Reshaping an antibody interface on a Methanosarcina CpXC protein

The starting design was an antibody Fv that sat on a mostly loop-covered face of a CpXC domain-containing protein from Methanosarcina. None of the binders described here was made or assayed, so all structures and binding effects are predictions.

Target sequence: MNNTKSCEVRCTKCRNWFSSQLLQFEDEESFLHSIMYKNREPCPYCNAVVTYDKEIMRFVEKDGTGKVVKETRYLYDF

Starting design: VH: QVQLQESGPGLVKPSETLSLTCTVSGGSLSNYYLSWIRQPPGKGLEWIGYIVPGILTEYNPSLKSRVTISVDTAKNQFSLNLNSVTAADTAVYYCARHSPNVKFRRGEPELEHVWGQGTPVTVSS VL: DIVMTQSPLSLPVTPGEPASMSCRSSQSLQNSDGYSLLDWYLQKPGQSPQLLIYLASIRFSGVSDRFSGSGSGTNFTLKISRVEAEDVGVYYCMQSFEVPYTFGPGTKVDIK

Computed backbone of the complex, before any changes:
Amino acid sequence: MNNTKSCEVRCTKCRNWFSSQLLQFEDEESFLHSIMYKNREPCPYCNAVVTYDKEIMRFVEKDGTGKVVKETRYLYDF
Amino acid sequence: QVQLQESGPGLVKPSETLSLTCTVSGGSLSNYYLSWIRQPPGKGLEWIGYIVPGILTEYNPSLKSRVTISVDTAKNQFSLNLNSVTAADTAVYYCARHSPNVKFRRGEPELEHVWGQGTPVTVSS
Amino acid sequence: DIVMTQSPLSLPVTPGEPASMSCRSSQSLQNSDGYSLLDWYLQKPGQSPQLLIYLASIRFSGVSDRFSGSGSGTNFTLKISRVEAEDVGVYYCMQSFEVPYTFGPGTKVDIK
Repeated sequence: MNNTKSCEVRCTKCRNWFSSQLLQFEDEESFLHSIMYKNREPCPYCNAVVTYDKEIMRFVEKDGTGKVVKETRYLYDF
Repeated sequence: QVQLQESGPGLVKPSETLSLTCTVSGGSLSNYYLSWIRQPPGKGLEWIGYIVPGILTEYNPSLKSRVTISVDTAKNQFSLNLNSVTAADTAVYYCARHSPNVKFRRGEPELEHVWGQGTPVTVSS
Repeated sequence: DIVMTQSPLSLPVTPGEPASMSCRSSQSLQNSDGYSLLDWYLQKPGQSPQLLIYLASIRFSGVSDRFSGSGSGTNFTLKISRVEAEDVGVYYCMQSFEVPYTFGPGTKVDIK
């Protein structure tokens, strides 16, 4: 079955992860090779406007039930 | 490539609403910061606000009570409404479009950033 | 609001010579990843502003390598290694660290 891929942001107020509407990456490699800075999005759960850099982002794959089966966080070395 | 052109009346009466439109050619509006900036005569630049269509709108707090930025996706346009204008609102108004804040380390050019030519607006009786 | 200042406000230049100008912010513009959210714009006479430098030191696409930006935190410098006549105009710094985004007052570069 096809997993879904998304770039997610951690809300700094309610601490939920939400899928970014602003930033999309084709794959893990594109996410890891980019620098993101001071983008802003409203959290869909609590409406707080979140200012984010890559430190509070992740690239995830989820199965058909929505379970995270792979998670990639920012690495400084690439 | 991508071009932006402001349009609207050049003269607005005090207490009325200033309405400007920015038409985008050669590019889309989705997932871009669509901004308005102004420059009073002989003075510096003032950021008015931006819209990211369907995602977020933010305004300069000094103007927030009077300003609305909106999008017309069908016409590939975004607009500025500034209510209750005074002589202090006389300026050249610019629209601008720029990509999200991202830099790819592989050196590929990822940042898109373009301004319109500007449109002068005078607020006078 | 973050207050941006620039010096000098007027900078007479001679073509072929280097030029340097500075920008300061009332608080640090440095992000958690070490980048400073400071942009440089040039507004040539009768034109709209154009982006030269972003993140304090990165040249925008198509900008001559005669322009270089440096600095971090609260102090920033823009240098032109060899001034050309087309470089005349007003140079603005702008912070995009927090809303409202704010510009400096500009450095007017003009031929002596």

Binder residues carry H: or L: for the heavy or light chain, and unprefixed residues belong to the target. Numbering is sequential along each chain and follows no antibody scheme.

CDR-H3 ran alongside the target, making backbone hydrogen bonds with H33, I35 and Y37 and covering the hydrophobic L22, L23, F25 and M36. CDR-H1 touched L22 and N39, CDR-H2 formed a salt bridge with R40, and the light chain met I35, Y37, K38 and D53. Each mutant was built on, and compared with, the best design so far, called the current lead.

The first mutant was H:N31R/L:D33T. The asparagine had only grazed Q21 and L22, and the aspartate I35 and M36. The modelled interface improved, and this became the current lead. The arginine lay against L22 and Q24 while the threonine reached Y74, so fuller contact at either site may have helped.

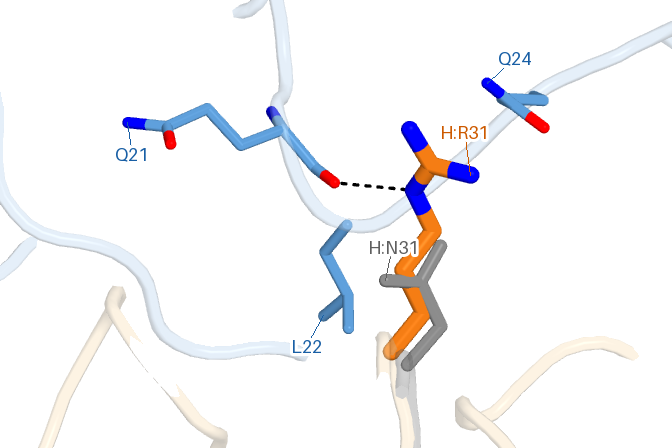
H:N31R beside Q21, L22 and Q24, with the old side chain gray, the new one orange and target residues blue. Only one of the repeated predictions is pictured each time, with dashes for its possible hydrogen bonds; the discussion ignores those that don't recur across predictions.

In H:L56V/L:S32H/L:F97Q, the leucine had rested on R40, P42 and V49, the serine had hydrogen-bonded to D53 and E55, and the phenylalanine had covered K38. The modelled interface deteriorated sharply. Valine and glutamine scarcely reached their partners, and L:N31 and position L:32 lost their side-chain hydrogen bonds. These losses probably added up.

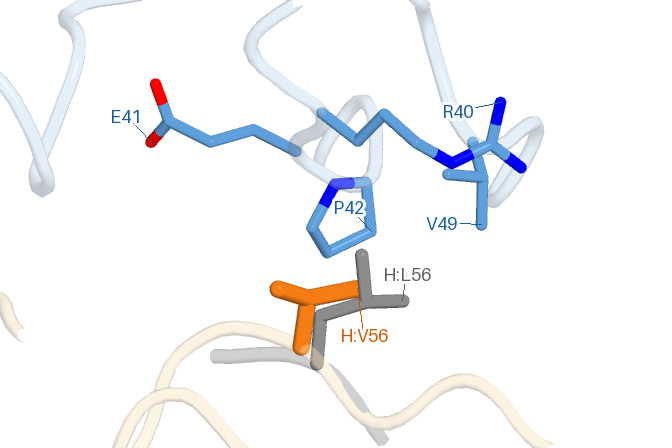
H:L56V near R40, P42 and V49.

H:Y50V/L:S32H paired the same serine replacement with that of a tyrosine that brushed R40. Here the modelled interface deteriorated. Valine found no stable partner, histidine touched E55 without the serine's hydrogen bonds, and L:T33 left Y74. Histidine may fit this site poorly, though it was never tried alone.

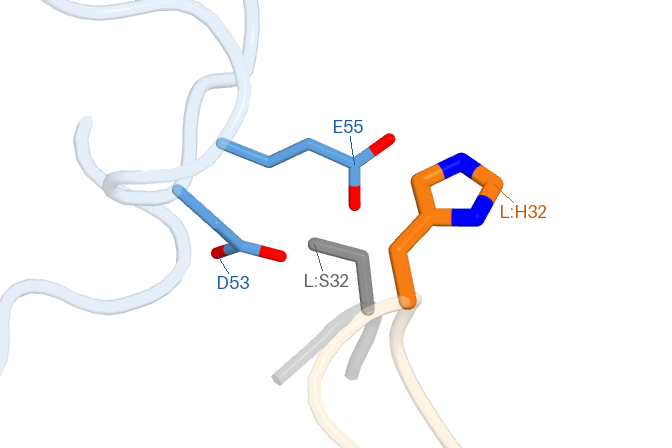
L:S32H beside D53 and E55.

H:E58D shortened the side chain that formed the salt bridge with R40. This single replacement improved the modelled interface and was carried forward. The bridge persisted, so the contacts do not explain the gain, although a shorter, less flexible acid may give up less freedom when it pairs.

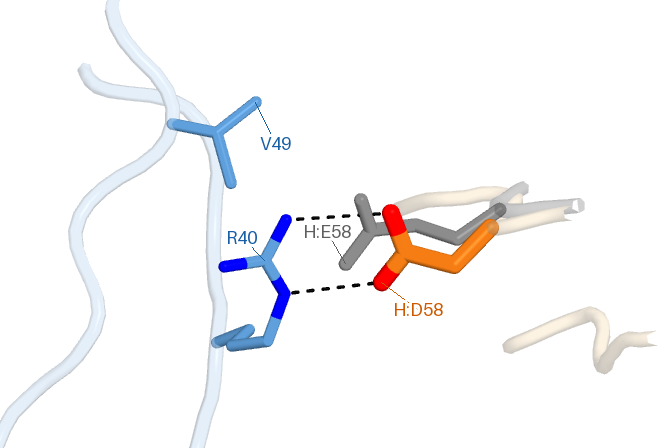
H:E58D with R40 and V49.

Next came L:T33D/L:S96F, replacing the threonine against Y74 and a serine that skimmed K38. The modelled interface deteriorated. Phenylalanine reached Y37, but the Y74 contact and the bond from L:S32 to E55 disappeared. Restoring an acid to a loop near D53 and E55 may have been unfavorable.

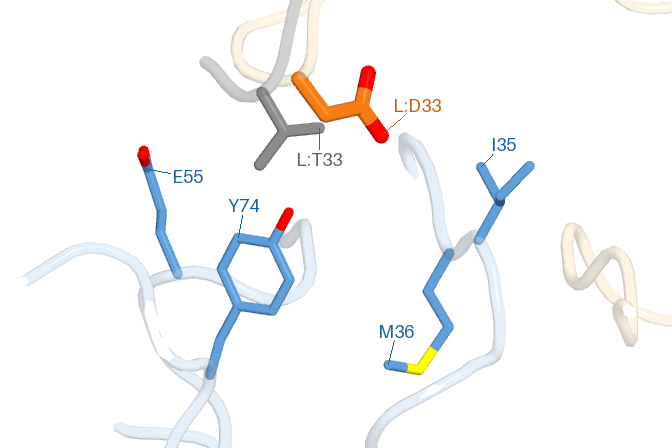
L:T33D among I35, M36, E55 and Y74.

H:R31N/H:N101S/H:F104Y changed the arginine lying on Q21, L22 and Q24, an asparagine hydrogen-bonded to Y37, K38 and N39, and a phenylalanine on F25. The modelled interface held about level, and the current lead stayed. Serine lost those bonds, but H:P100 and H:V102 gained backbone bonds to N39 and I35, perhaps compensating. The restored H:N31 bonded to the backbone of Q21 and L22, and the tyrosine met H33 and I35.

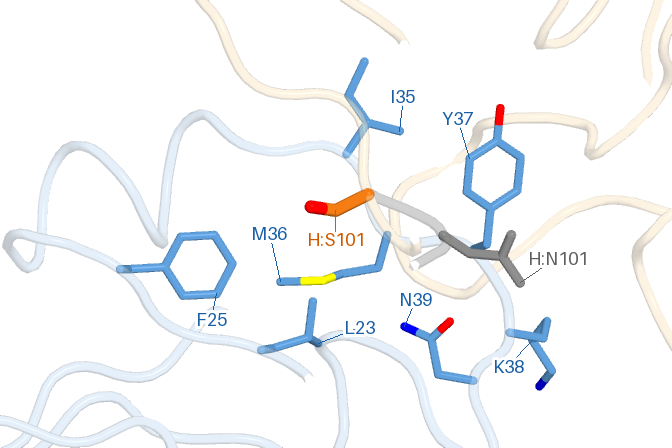
H:N101S near M36, Y37, K38 and N39.

H:Y50L/L:Y35F replaced the tyrosine brushing R40 and another resting on I35. Little changed in the modelled interface. Leucine made no lasting contact, while phenylalanine stayed on I35, suggesting that this contact did not need the hydroxyl.

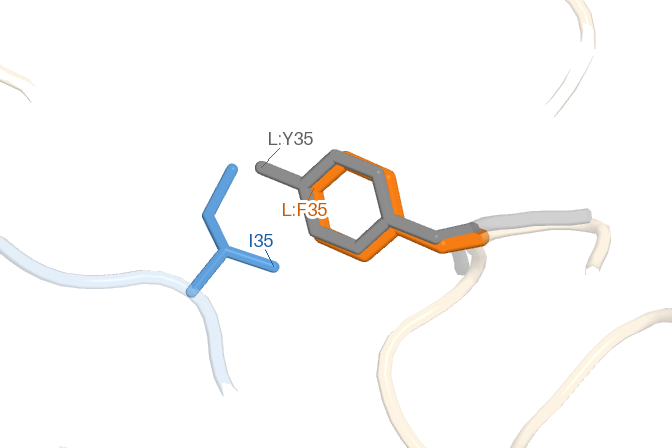
L:Y35F against I35.

For H:V102W/L:T33N, the valine had nestled among L23, F25 and M36, and the threonine against Y74. This pair made the modelled interface deteriorate. Tryptophan kept the valine's partners and added a hydrogen bond to S34, while asparagine touched Y76. However, H:F104 left F25 and H:R105 approached the similarly charged K54, so the bulky ring may have displaced its neighbors.

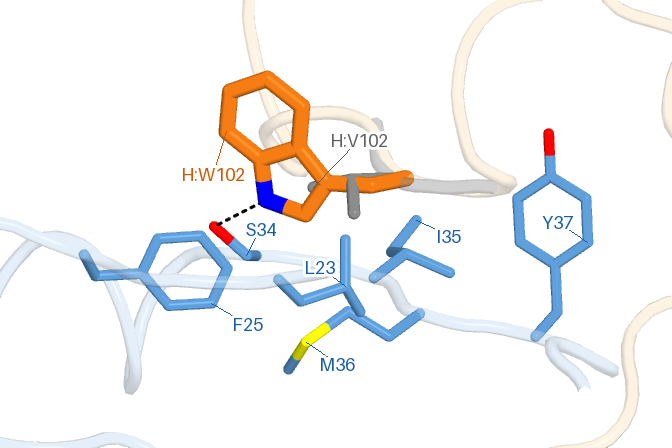
H:V102W among L23, F25, S34 and M36.

L:N31D altered an asparagine that lay against D53 and hydrogen-bonded to it. The modelled interface deteriorated severely. The aspartate put a negative charge beside D53, and L:T33 lost Y74. Since the size hardly changed, the likely cause was the exchange of a hydrogen-bond donor for a repelling charge.

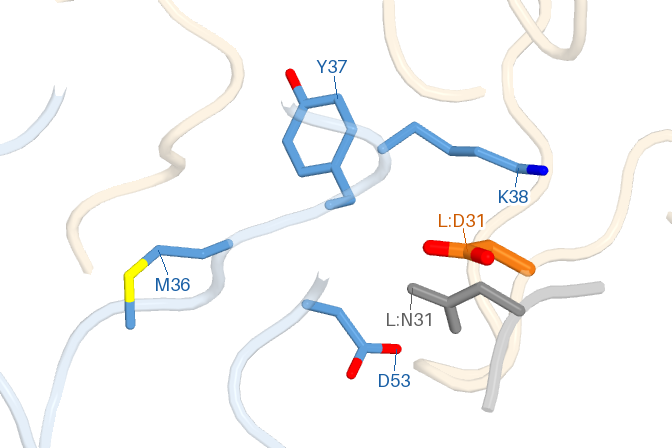
L:N31D near M36, K38 and D53.

H:H98R/H:N101V/H:K103R reworked CDR-H3, where the histidine had lacked a steady partner, the asparagine had bonded to Y37, K38 and N39, and the lysine had lain along I35, backbone bonded to backbone. The modelled interface improved, making this the current lead. H:R98 reached Y37, H:V101 settled among L23, F25 and M36, and H:R103 touched F25 and bonded to the Q24 backbone. H:V102 took over the backbone bond to I35, and H:P100 gained one to N39. The loop apparently found a better seating, though no single replacement can be credited.

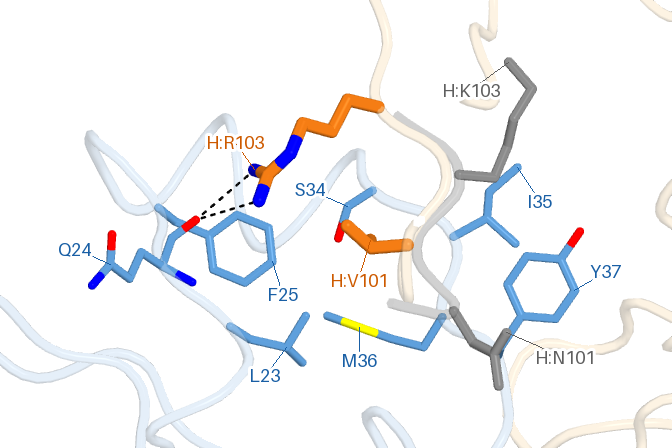
H:N101V/H:K103R with L23, Q24, F25, I35, M36 and Y37.

H:L56V was then tried alone, trimming the leucine that touched R40 and V49. The modelled interface was essentially unchanged. Valine kept R40 and gave up V49, which suggests that this replacement was not by itself responsible for the earlier triple mutant's decline.

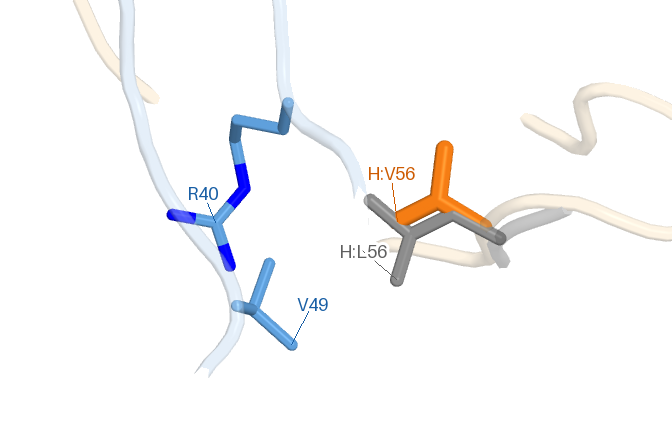
H:L56V beside R40 and V49.

In H:Y50H/H:P100K/L:L37F, the tyrosine had grazed R40, the proline had sat on L22 and L23 with a backbone bond to N39, and the leucine had touched Y37 and K38. A large deterioration of the modelled interface followed. Histidine had no steady contact and phenylalanine kept the leucine's partners, while lysine lost L23 and traded the N39 bond for one to Y37. Losing proline's rigid fit is a plausible cause, but it was not isolated.

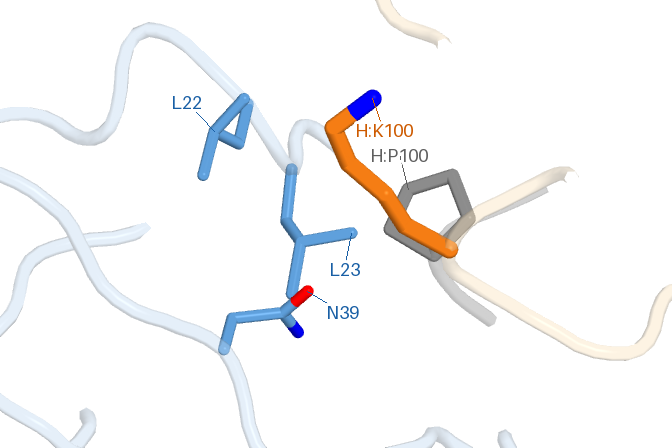
H:P100K near L22, L23 and N39.

H:V101K replaced the valine among L23, F25 and M36. The modelled interface came out about even. Lysine kept the same partners, presumably through the hydrocarbon part of its side chain. New light-chain contacts with Y37 may have offset the hydrogen bonds lost by H:P100 and H:R103.

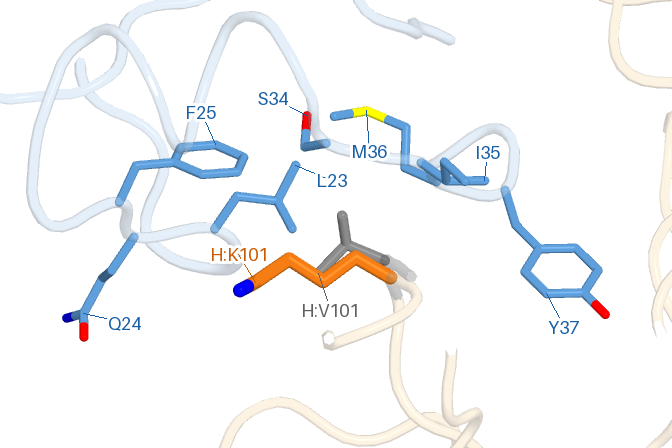
H:V101K among L23, F25 and M36.

H:Y33M/H:G54D/H:L111F changed a tyrosine that touched L22 and bonded to N39, a glycine at the edge of Q21, and a leucine on Y37. Overall, the modelled interface stayed much as it was. Methionine only grazed N39, aspartate remained peripheral, and phenylalanine kept Y37. The tyrosine's contacts were apparently dispensable or compensated for.

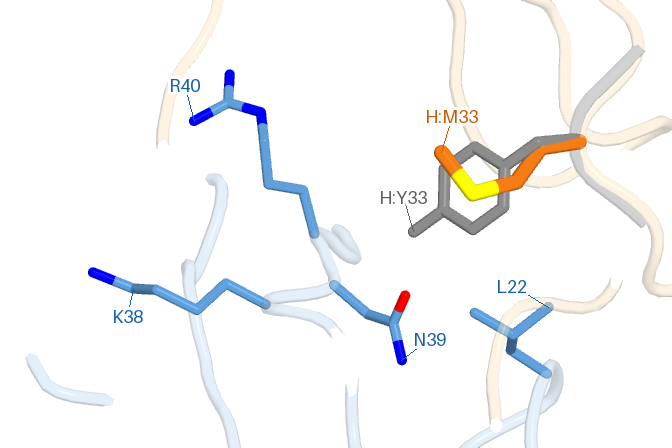
H:Y33M beside L22, N39 and R40.

L:F97S/L:Y101H removed the phenylalanine covering K38 and a tyrosine with no consistent partner. There was no appreciable change in the modelled interface. Histidine remained unengaged and serine hydrogen-bonded to K38, suggesting that a polar contact can stand in for a ring against this lysine.

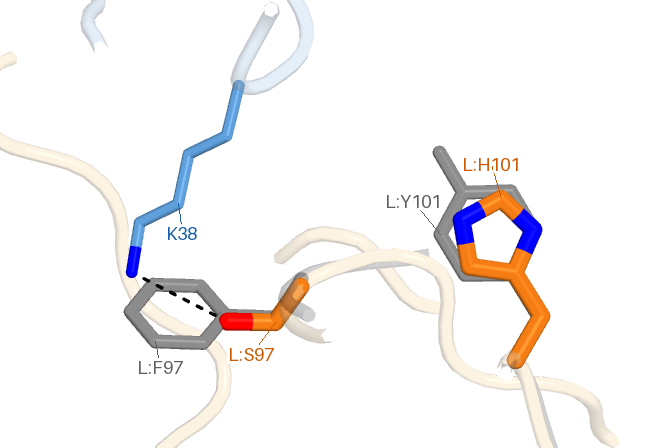
L:F97S/L:Y101H with K38.

With H:V102Y/L:S32Y/L:Y35H, the old valine and tyrosine had both touched I35, while the serine had bonded to D53 and leaned on E55. The modelled interface remained comparable. H:Y102 kept the backbone bond to I35 and spread onto M36 and Y37, L:H35 stayed on I35, and L:Y32 retained only E55. Gains along CDR-H3 may have balanced the lost D53 bonds.

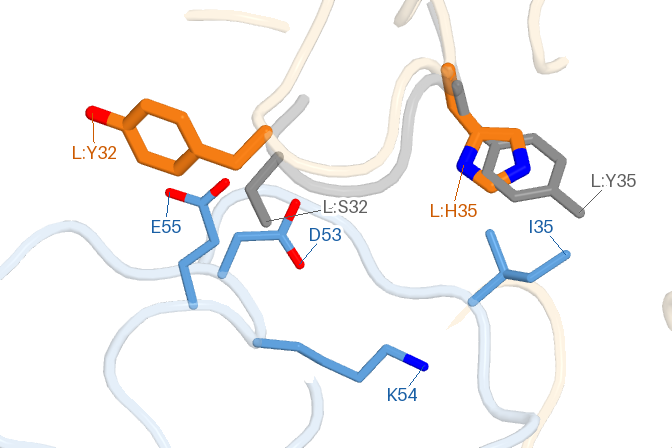
L:S32Y/L:Y35H near I35, D53 and E55.

L:S32T/L:V99L enlarged that same serine and a valine just within reach of R40. The modelled interface neither improved nor deteriorated noticeably. Threonine preserved the D53 bonds, as its hydroxyl would suggest, and leucine made fuller contact with R40, apparently to little effect.

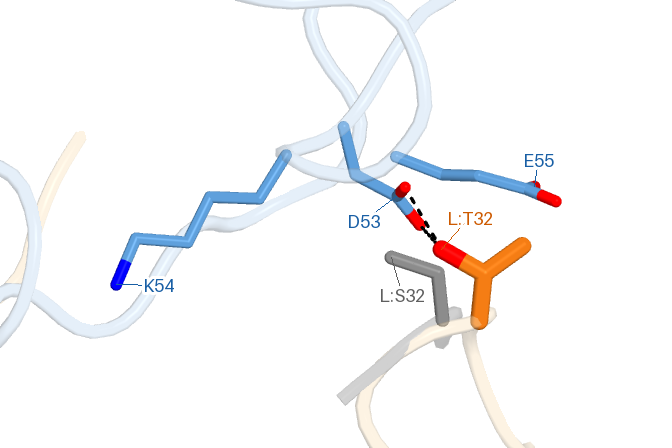
L:S32T beside D53, K54 and E55.

The best design overall carried H:N31R/H:E58D/H:H98R/H:N101V/H:K103R/L:D33T. Its modelled interface was greatly improved over the start and was predicted with confidence.

Final design: VH: QVQLQESGPGLVKPSETLSLTCTVSGGSLSRYYLSWIRQPPGKGLEWIGYIVPGILTDYNPSLKSRVTISVDTAKNQFSLNLNSVTAADTAVYYCARRSPVVRFRRGEPELEHVWGQGTPVTVSS VL: DIVMTQSPLSLPVTPGEPASMSCRSSQSLQNSTGYSLLDWYLQKPGQSPQLLIYLASIRFSGVSDRFSGSGSGTNFTLKISRVEAEDVGVYYCMQSFEVPYTFGPGTKVDIK

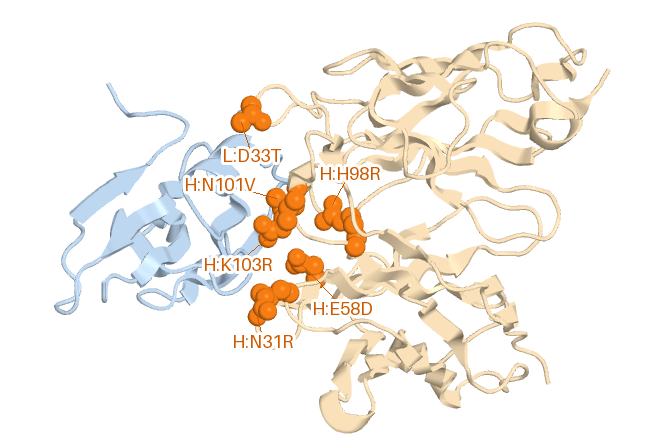
The final complex, with the target pale blue, the binder pale orange and side chains that differ from the start as orange spheres.

Against this target, the predictions favor a CDR-H3 that bonds to the I35 backbone and covers L22, L23, F25 and M36, with proline at H:100 and a side chain offering hydrocarbon surface, valine or even lysine, at H:101. They favor aspartate over glutamate at H:58, opposite R40. Arginines at H:31, H:98 and H:103 and threonine at L:33 also belong to the preferred set, although each arrived with other replacements. Near the acidic D53 and E55, they favor neutral hydrogen-bond donors, with asparagine at L:31 and serine or threonine at L:32, although tyrosine was tolerated there in combination. Any of the aromatic rings tried at L:35 could cover I35, and H:56 and L:97 allowed some variation.

The clearest thing to avoid, according to the predictions, is a negative charge at L:31. Aspartate at L:33, histidine at L:32, lysine at H:100 and tryptophan at H:102 also warrant caution, though the evidence against each came only from combined replacements.